# Nanobody variants against a ToxN/AbiQ family toxin

The target is a ToxN/AbiQ family toxin from a type III toxin-antitoxin system of Bacillota.

Target sequence: MTGLNFYVITDEYVKYLHNFDNTVVENKDPINRYFDRKYIGVVFELNEFKYFAPLSSFKNKHRKMKEAIDFIKIGTMAVINLNNMIPVPEGEITYCNIEKQDDMRYRQLLRNEYDICKHKENHIIKNAKSLYNKVTNYNSFIAERCCDFKLLEDKCREWSK

Starting nanobody, numbered sequentially along the chain: EVQLVESGGGLVQPGGSLTLSCAASGFTFSLYKMAWYRQAPGKKRELVAGINHKPFFRYMDSVKGRFTISRDNAKNSVYLQMNSLRAEDTAVYYCAAFYTTGRLYIDYWGQGTLVTVSS

The two are predicted to dock like this:
């Protein structure tokens, strides 16, 4: 199935990209160090590059933020930061099987988030494609709050494996 | 208080050179992406060159090879060396600083400095 799913990405690869562009989000949430950061993907694909966008826990500050092309709310549980989507090689991703999560509360949270992500699936994919074009092809101001997609593609290609 | 102060603009003949400077204060300069944007009359403001914290560089196609962005973190300053200037480079040039971490997005802008390239 080619639809969106949740994944985790290796710490080594995320740190590698972060070294070149500090807009790349860190893999561990400082507040929730027990669970790896989840990514939703594949939100966008071009050439050999498949993009994954981080999910972040919903915070009180997000309540007043408007949705935008690069910022999507998943109810009041999470946000998807498309502005921080990154290209990830196959060897650095692992599928997140929601039903195999040991913590019951966390498992139920992921189920709820996944249901909303599936409902919004076409919106997420459309926005990721449009955002990539705005950042790489149209010299849009929005690029300044996004990862440098072309730089990260170069670094992804340089990554061995 | 955050300040970005541009200097070095002026009138120059085609083929000439100018160096723009931007002095920054009021924030942790070394963490920010810095950029030069320009705006000609009747046109949208556009990225000219950018430099991140590492650094890595970005240039618009029409200035690549002619302009060089650089930064000096010890002096909290960013520079734009402009060579082989053309009439189409005439614009107000703005220094800008950008920082994004998670959901926080910050942008600061200078007042601009005018560059006129005229034969």

All structures here are computed, and every binding outcome is inferred from them, with nothing measured.

## The CDR2 and CDR3 contacts

Trial 1 gives the starting binder tyrosine in place of Phe56 in CDR2 and aspartate in place of Arg103 in CDR3. Predicted affinity is much higher. Tyr56 keeps the phenylalanine's packing against target Phe20, Leu151 and Lys155 and adds a hydrogen bond to Lys155. Arg103 lies against target Lys61 and His62, placing like charges close together, whereas Asp103 forms a salt bridge with Lys61 and a hydrogen bond with His62. Either swap could contribute, and both are carried forward in the reference, the best design so far.

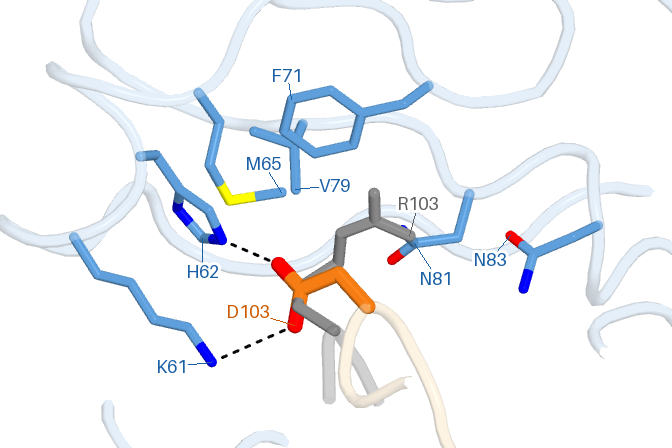
Aspartate in place of binder Arg103 near target Lys61 and His62, with the old side chain gray, the new one orange and target residues blue. These views use one predicted model apiece and draw its polar contacts as dashes; a bond that most other predictions lack is treated as absent in the text.

Trial 2 puts phenylalanine in place of Asn52 in CDR2 and aspartate in place of Tyr105 in CDR3. The result is a large predicted loss. In the reference, Asn52 hydrogen-bonds to the backbone of target Phe20, and Tyr105 rests against target Arg145. The variant cannot be placed reliably on the target, so any explanation rests on those earlier contacts. A phenylalanine side chain cannot make the hydrogen bond, and aspartate, although opposite in charge to arginine, lacks the ring's broad surface. Neither swap is kept.

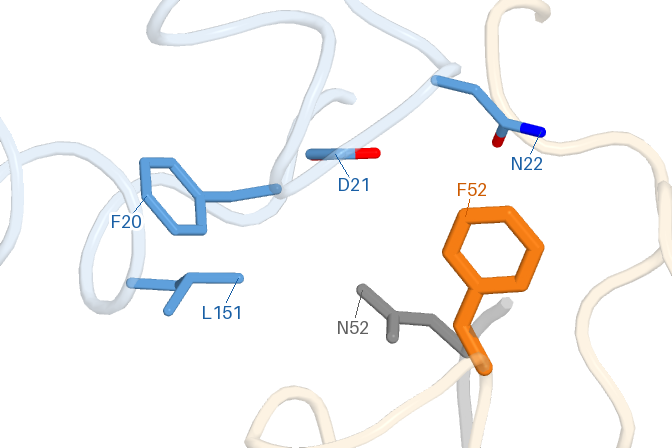
Phenylalanine in place of binder Asn52, overlaid on the reference pose near target Phe20, Asp21 and Asn22.

Trial 3, with leucine in place of Phe98 and arginine in place of Gly102, both in CDR3, yields a far poorer predicted binder. Phe98 sits against target Glu144 in the reference, while Gly102 only grazes target Val25 and Asn84. The variant's binding mode is uncertain. Leucine may cover Glu144 less well, or arginine may need more room than the glycine position offers. The reference stands.

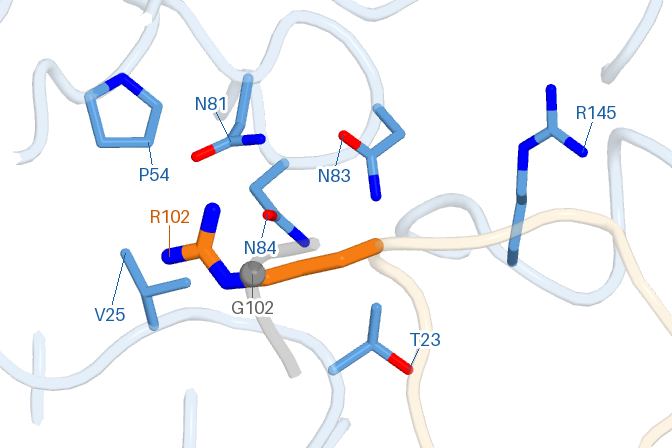
Arginine in place of binder Gly102, overlaid on the reference pose near target Val25, Asn84 and Arg145.

Trial 4 combines tryptophan in place of Tyr56 with threonine in place of Gly102. Predicted affinity is much lower, and both swaps are dropped. No dependable complex emerges. Tryptophan removes the hydroxyl that probably bonds to target Lys155 and brings a larger ring toward target Phe20 and Leu151. Threonine adds a branched side chain near target Val25 and restricts the backbone. Either effect could disrupt the fit.

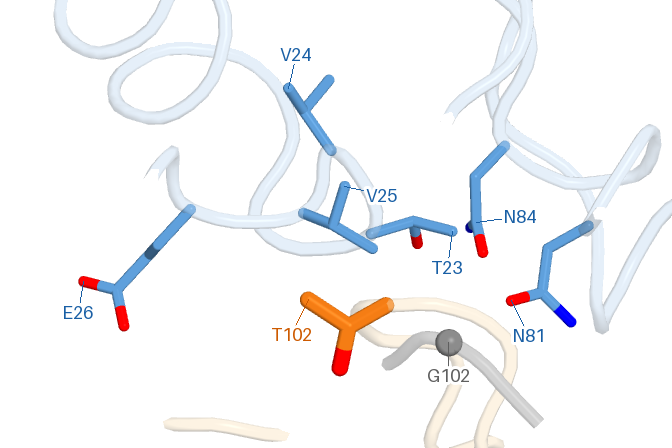
Threonine in place of binder Gly102, overlaid on the reference pose near target Thr23, Val25 and Asn84.

## CDR3 and the CDR1 lysine

Trial 5 makes a single swap in CDR3, glycine in place of Leu104, and gives a predicted gain. Neither residue holds a lasting contact with the target, so the effect is probably indirect, perhaps through greater freedom in the loop. Elsewhere, binder Leu47 gains a backbone-to-backbone hydrogen bond with target Asn139, binder Met60 settles against the same residue, and binder Phe98 reaches target Arg145. In exchange, the binder loses the salt bridge from Lys33 to target Glu144, the packing of Lys54 against target Phe20, and the hydrogen bond from Asp103 to target His62. This variant becomes the reference.

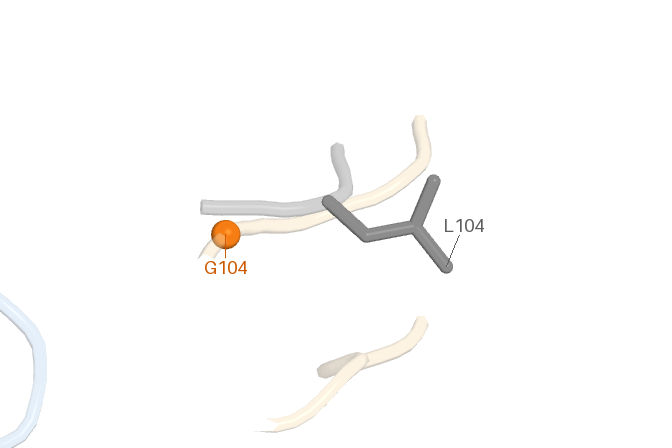
Glycine in place of binder Leu104, with no target residue near enough to be drawn.

In trial 6, tyrosine in place of Lys33 in CDR1 causes a large predicted loss. The lysine lies along target Glu144 and hydrogen-bonds to target Thr23 and to the backbone of target Glu144 and Cys146. A rigid, neutral ring is unlikely to reproduce what a flexible chain with a charged amino group does here, and the variant has no well-defined position on the target. Because this swap is made alone, the loss can be assigned to it. Lys33 stays.

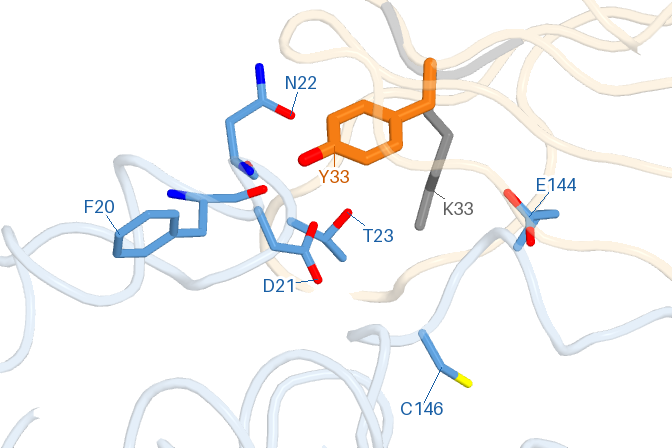
Tyrosine in place of binder Lys33, overlaid on the reference pose near target Thr23, Glu144 and Cys146.

## Along the target segment from Asn19 to Val25

Trial 7 introduces glutamine in place of Asn52 in CDR2 and phenylalanine in place of Tyr99 in CDR3. The variant is a much poorer predicted binder and is set aside. Both swaps are conservative, yet the modelled complex becomes unreliable. Tyr99 makes only glancing contact with target Asn22, whereas Asn52 bonds to the backbone of target Phe20. Glutamine's extra length could misplace that bond, which would fit with trial 2, but neither trial isolates position 52.

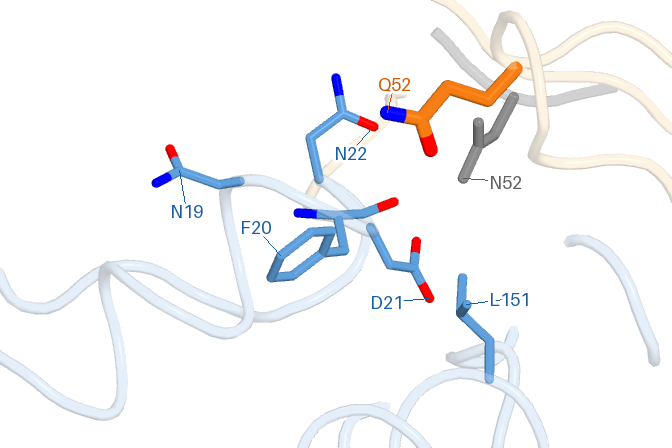
Glutamine in place of binder Asn52, overlaid on the reference pose near target Asn19, Phe20 and Asp21.

Trial 8 has leucine in place of Tyr99 and glutamine in place of Thr100, both in CDR3. Predicted affinity is lower. Leu99 gives up the tyrosine's faint contact with target Asn22. Gln100 keeps the threonine's packing against target Thr23 and adds a hydrogen bond to target Asn84, while the backbone bond between binder Leu47 and target Asn139 disappears. The added bond apparently does not offset the other changes, and the reference is retained.

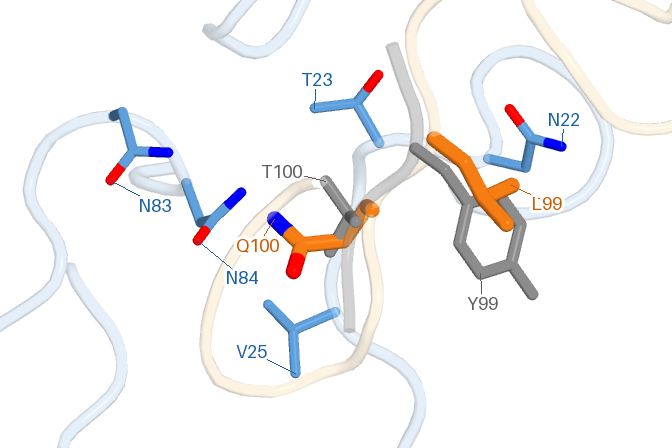
Glutamine in place of binder Thr100 and leucine in place of Tyr99, near target Asn22, Thr23 and Asn84.

Trial 9 pairs aspartate in place of Leu31 in CDR1 with asparagine in place of His53 in CDR2, for a predicted loss. Position 31 bonds to target Asn22 through its own backbone, and that bond survives. His53 hydrogen-bonds to the backbone of target Asn19 and lies against target Asp21 and Asn22, but the smaller Asn53 only brushes Asn22. Binder Tyr56 also loses its bond to target Lys155, although binder Lys33 regains its salt bridge and binder Lys54 now meets target Asn19 and Phe20. The missing histidine ring is a plausible cause, though not an isolated one. Neither swap is kept.

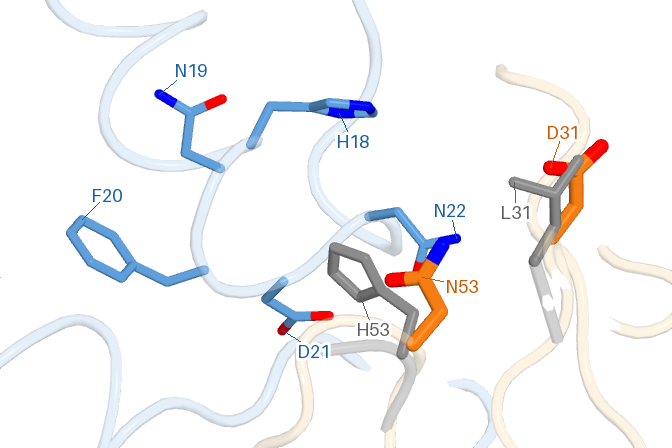
Asparagine in place of binder His53 and aspartate in place of Leu31, near target Asn19, Asp21 and Asn22.

Trial 10 again uses aspartate in place of Leu31, now with aspartate in place of Gly102. Predicted affinity is far lower than that of the reference, which is retained. Both positions keep their backbone hydrogen bonds, 31 to target Asn22 and 102 to target Ser56, its partner in the current reference. Binder Lys54 and Arg58 even gain contacts, so the contacts do not explain the result. The milder loss in trial 9 casts suspicion on Asp102, perhaps through backbone strain or a poorly placed charge.

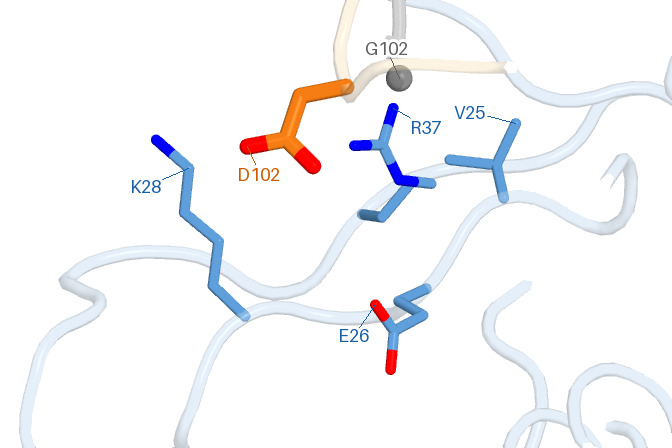
Aspartate in place of binder Gly102, near target Val25, Glu26, Lys28 and Arg37.

## CDR2 and the middle of CDR3

Trial 11 tests tryptophan in place of Tyr56 together with arginine in place of Gly102. A large predicted loss follows, and both are discarded. In the reference, Tyr56 fits against target Phe20, Leu151 and Lys155, and the Gly102 backbone bonds to target Ser56. The variant has no trustworthy bound arrangement. Added bulk at either site may be responsible, as suggested for trials 3 and 4.

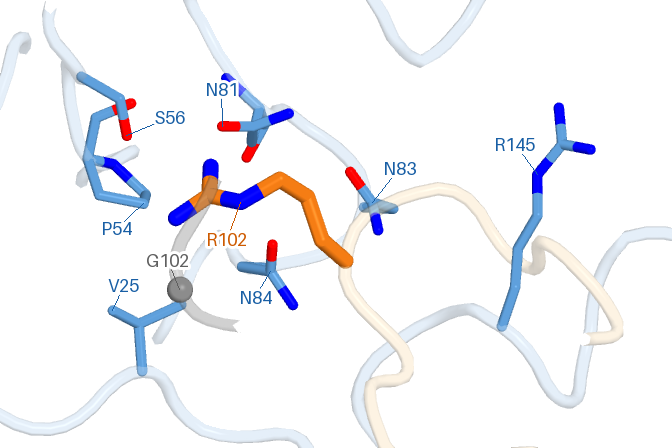
Arginine in place of binder Gly102, overlaid on the reference pose near target Val25, Ser56 and Asn84.

With tyrosine in place of His53 and isoleucine in place of Gly102, trial 12 produces a much poorer predicted binder. Its placement on the target is uncertain. Tyrosine may be too long to reproduce the histidine's bond to the backbone of target Asn19, and branched isoleucine may keep CDR3 from approaching target Ser56. The reference is unchanged.

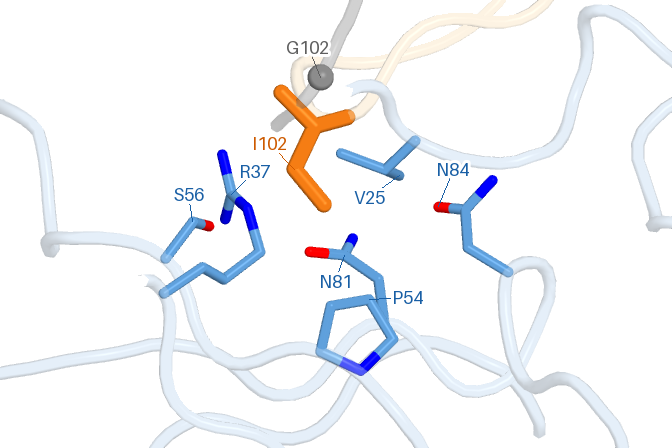
Isoleucine in place of binder Gly102, near target Val25, Pro54 and Ser56.

Trial 13 puts alanine in place of Arg58 in CDR2 and serine in place of Asp103 in CDR3. Predicted affinity is much lower. In the reference, Arg58 forms a salt bridge with target Glu144 and bonds to the backbone of target Val135. Asp103 pairs with target Lys59 and Lys61 and also contacts target His62. The swaps remove complementary charges at separate sites, which probably explains why no convincing complex is predicted. Both charged residues stay.

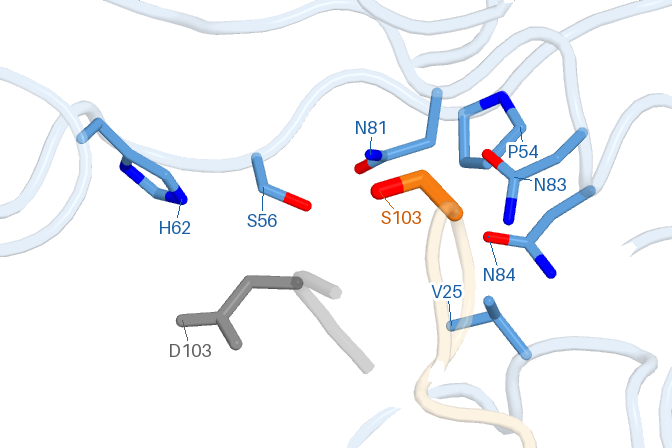
Serine in place of binder Asp103, overlaid on the reference pose near target Ser56, His62 and Asn81.

Trial 14 makes one swap, threonine in place of Arg58, and the predicted loss is large. Threonine is short and neutral, so it is unlikely to replace the arginine's links to target Glu144 and Val135, and the variant cannot be positioned with confidence. Replacing Arg58 can therefore be costly even with binder Asp103 present. The reference stands.

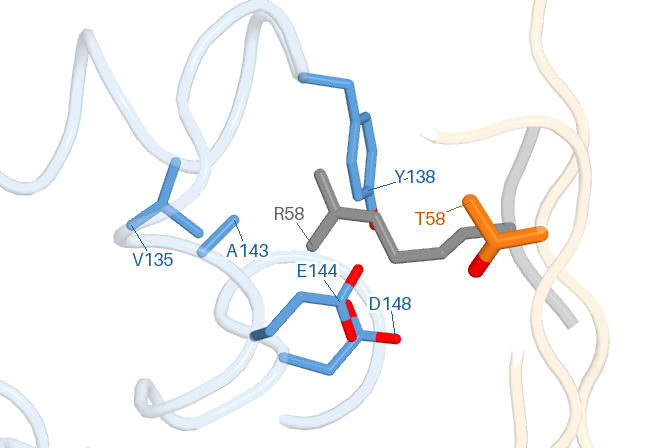
Threonine in place of binder Arg58, near target Val135, Glu144 and Asp148.

Trial 15 combines glycine in place of Pro55 in CDR2 with asparagine in place of Thr100 in CDR3. Predicted affinity is higher. Asn100 keeps the packing against target Thr23 and adds a hydrogen bond to its backbone. Position 55 has no persistent target contact before or after, though glycine may let CDR2 relax. Binder Lys33 regains its salt bridge with target Glu144, and binder Leu47 and Gly50 pick up contacts with target Tyr138. The binder gives up the packing of Tyr37 against target Glu144 and of Arg45 against target Phe141, along with the bond from Leu47 to target Asn139. The contributions of the swaps cannot be separated, and both are kept.

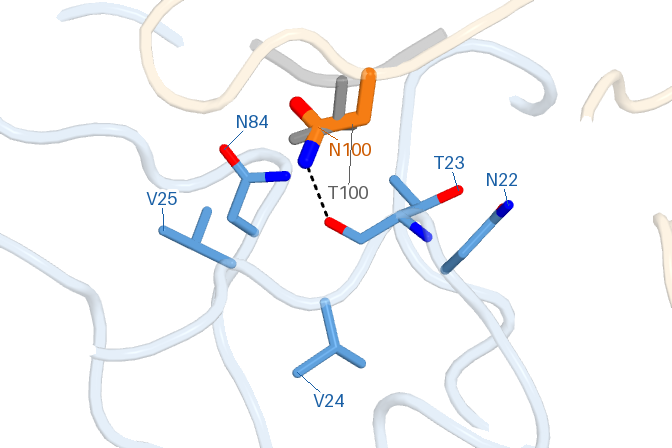
Asparagine in place of binder Thr100, near target Asn22, Thr23 and Asn84.

## The whole interface

The trial 15 variant ranks highest overall and is a far better predicted binder than the start, from which it differs by Gly55, Tyr56, Asn100, Asp103 and Gly104. Its interface is modelled with confidence.

Final sequence: EVQLVESGGGLVQPGGSLTLSCAASGFTFSLYKMAWYRQAPGKKRELVAGINHKGYFRYMDSVKGRFTISRDNAKNSVYLQMNSLRAEDTAVYYCAAFYNTGDGYIDYWGQGTLVTVSS

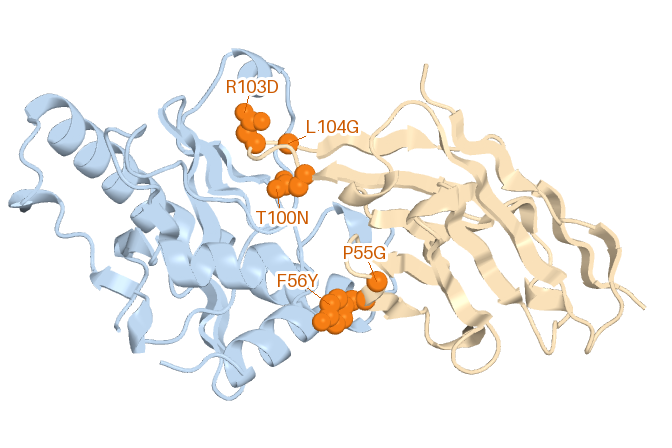
The final complex, with the target pale blue, the binder pale orange and side chains that differ from the start as orange spheres.

The predictions favor a binder that matches the target's local charges. Long, positive side chains at binder positions 33 and 58 have the clearest support, since a lone swap at either brings a large predicted loss. Both pair with target Glu144 in the final design, and Arg58 also pairs with target Asp148. At binder position 103, aspartate appears to suit target Lys59 and Lys61.

Aromatic side chains supply much of the packing. Binder Tyr56 meets target Phe20, Leu151 and Lys155, binder Phe98 covers target Glu144, and binder Tyr105 lies against target Arg145. Framework Tyr37 and Trp109, which are never varied, contact target Phe141. Along the target stretch from Phe20 to Thr23, the favored binder residues are polar and of moderate size: Asn52, His53 and Asn100. Glycine is favored over leucine at binder position 104.

The predictions argue against removing the positive charge at binder position 33 or 58. On the less direct evidence of paired swaps, they also argue against adding a side chain at Gly102, enlarging Asn52 or Tyr56, and giving up the rings of His53, Phe98 or Tyr105.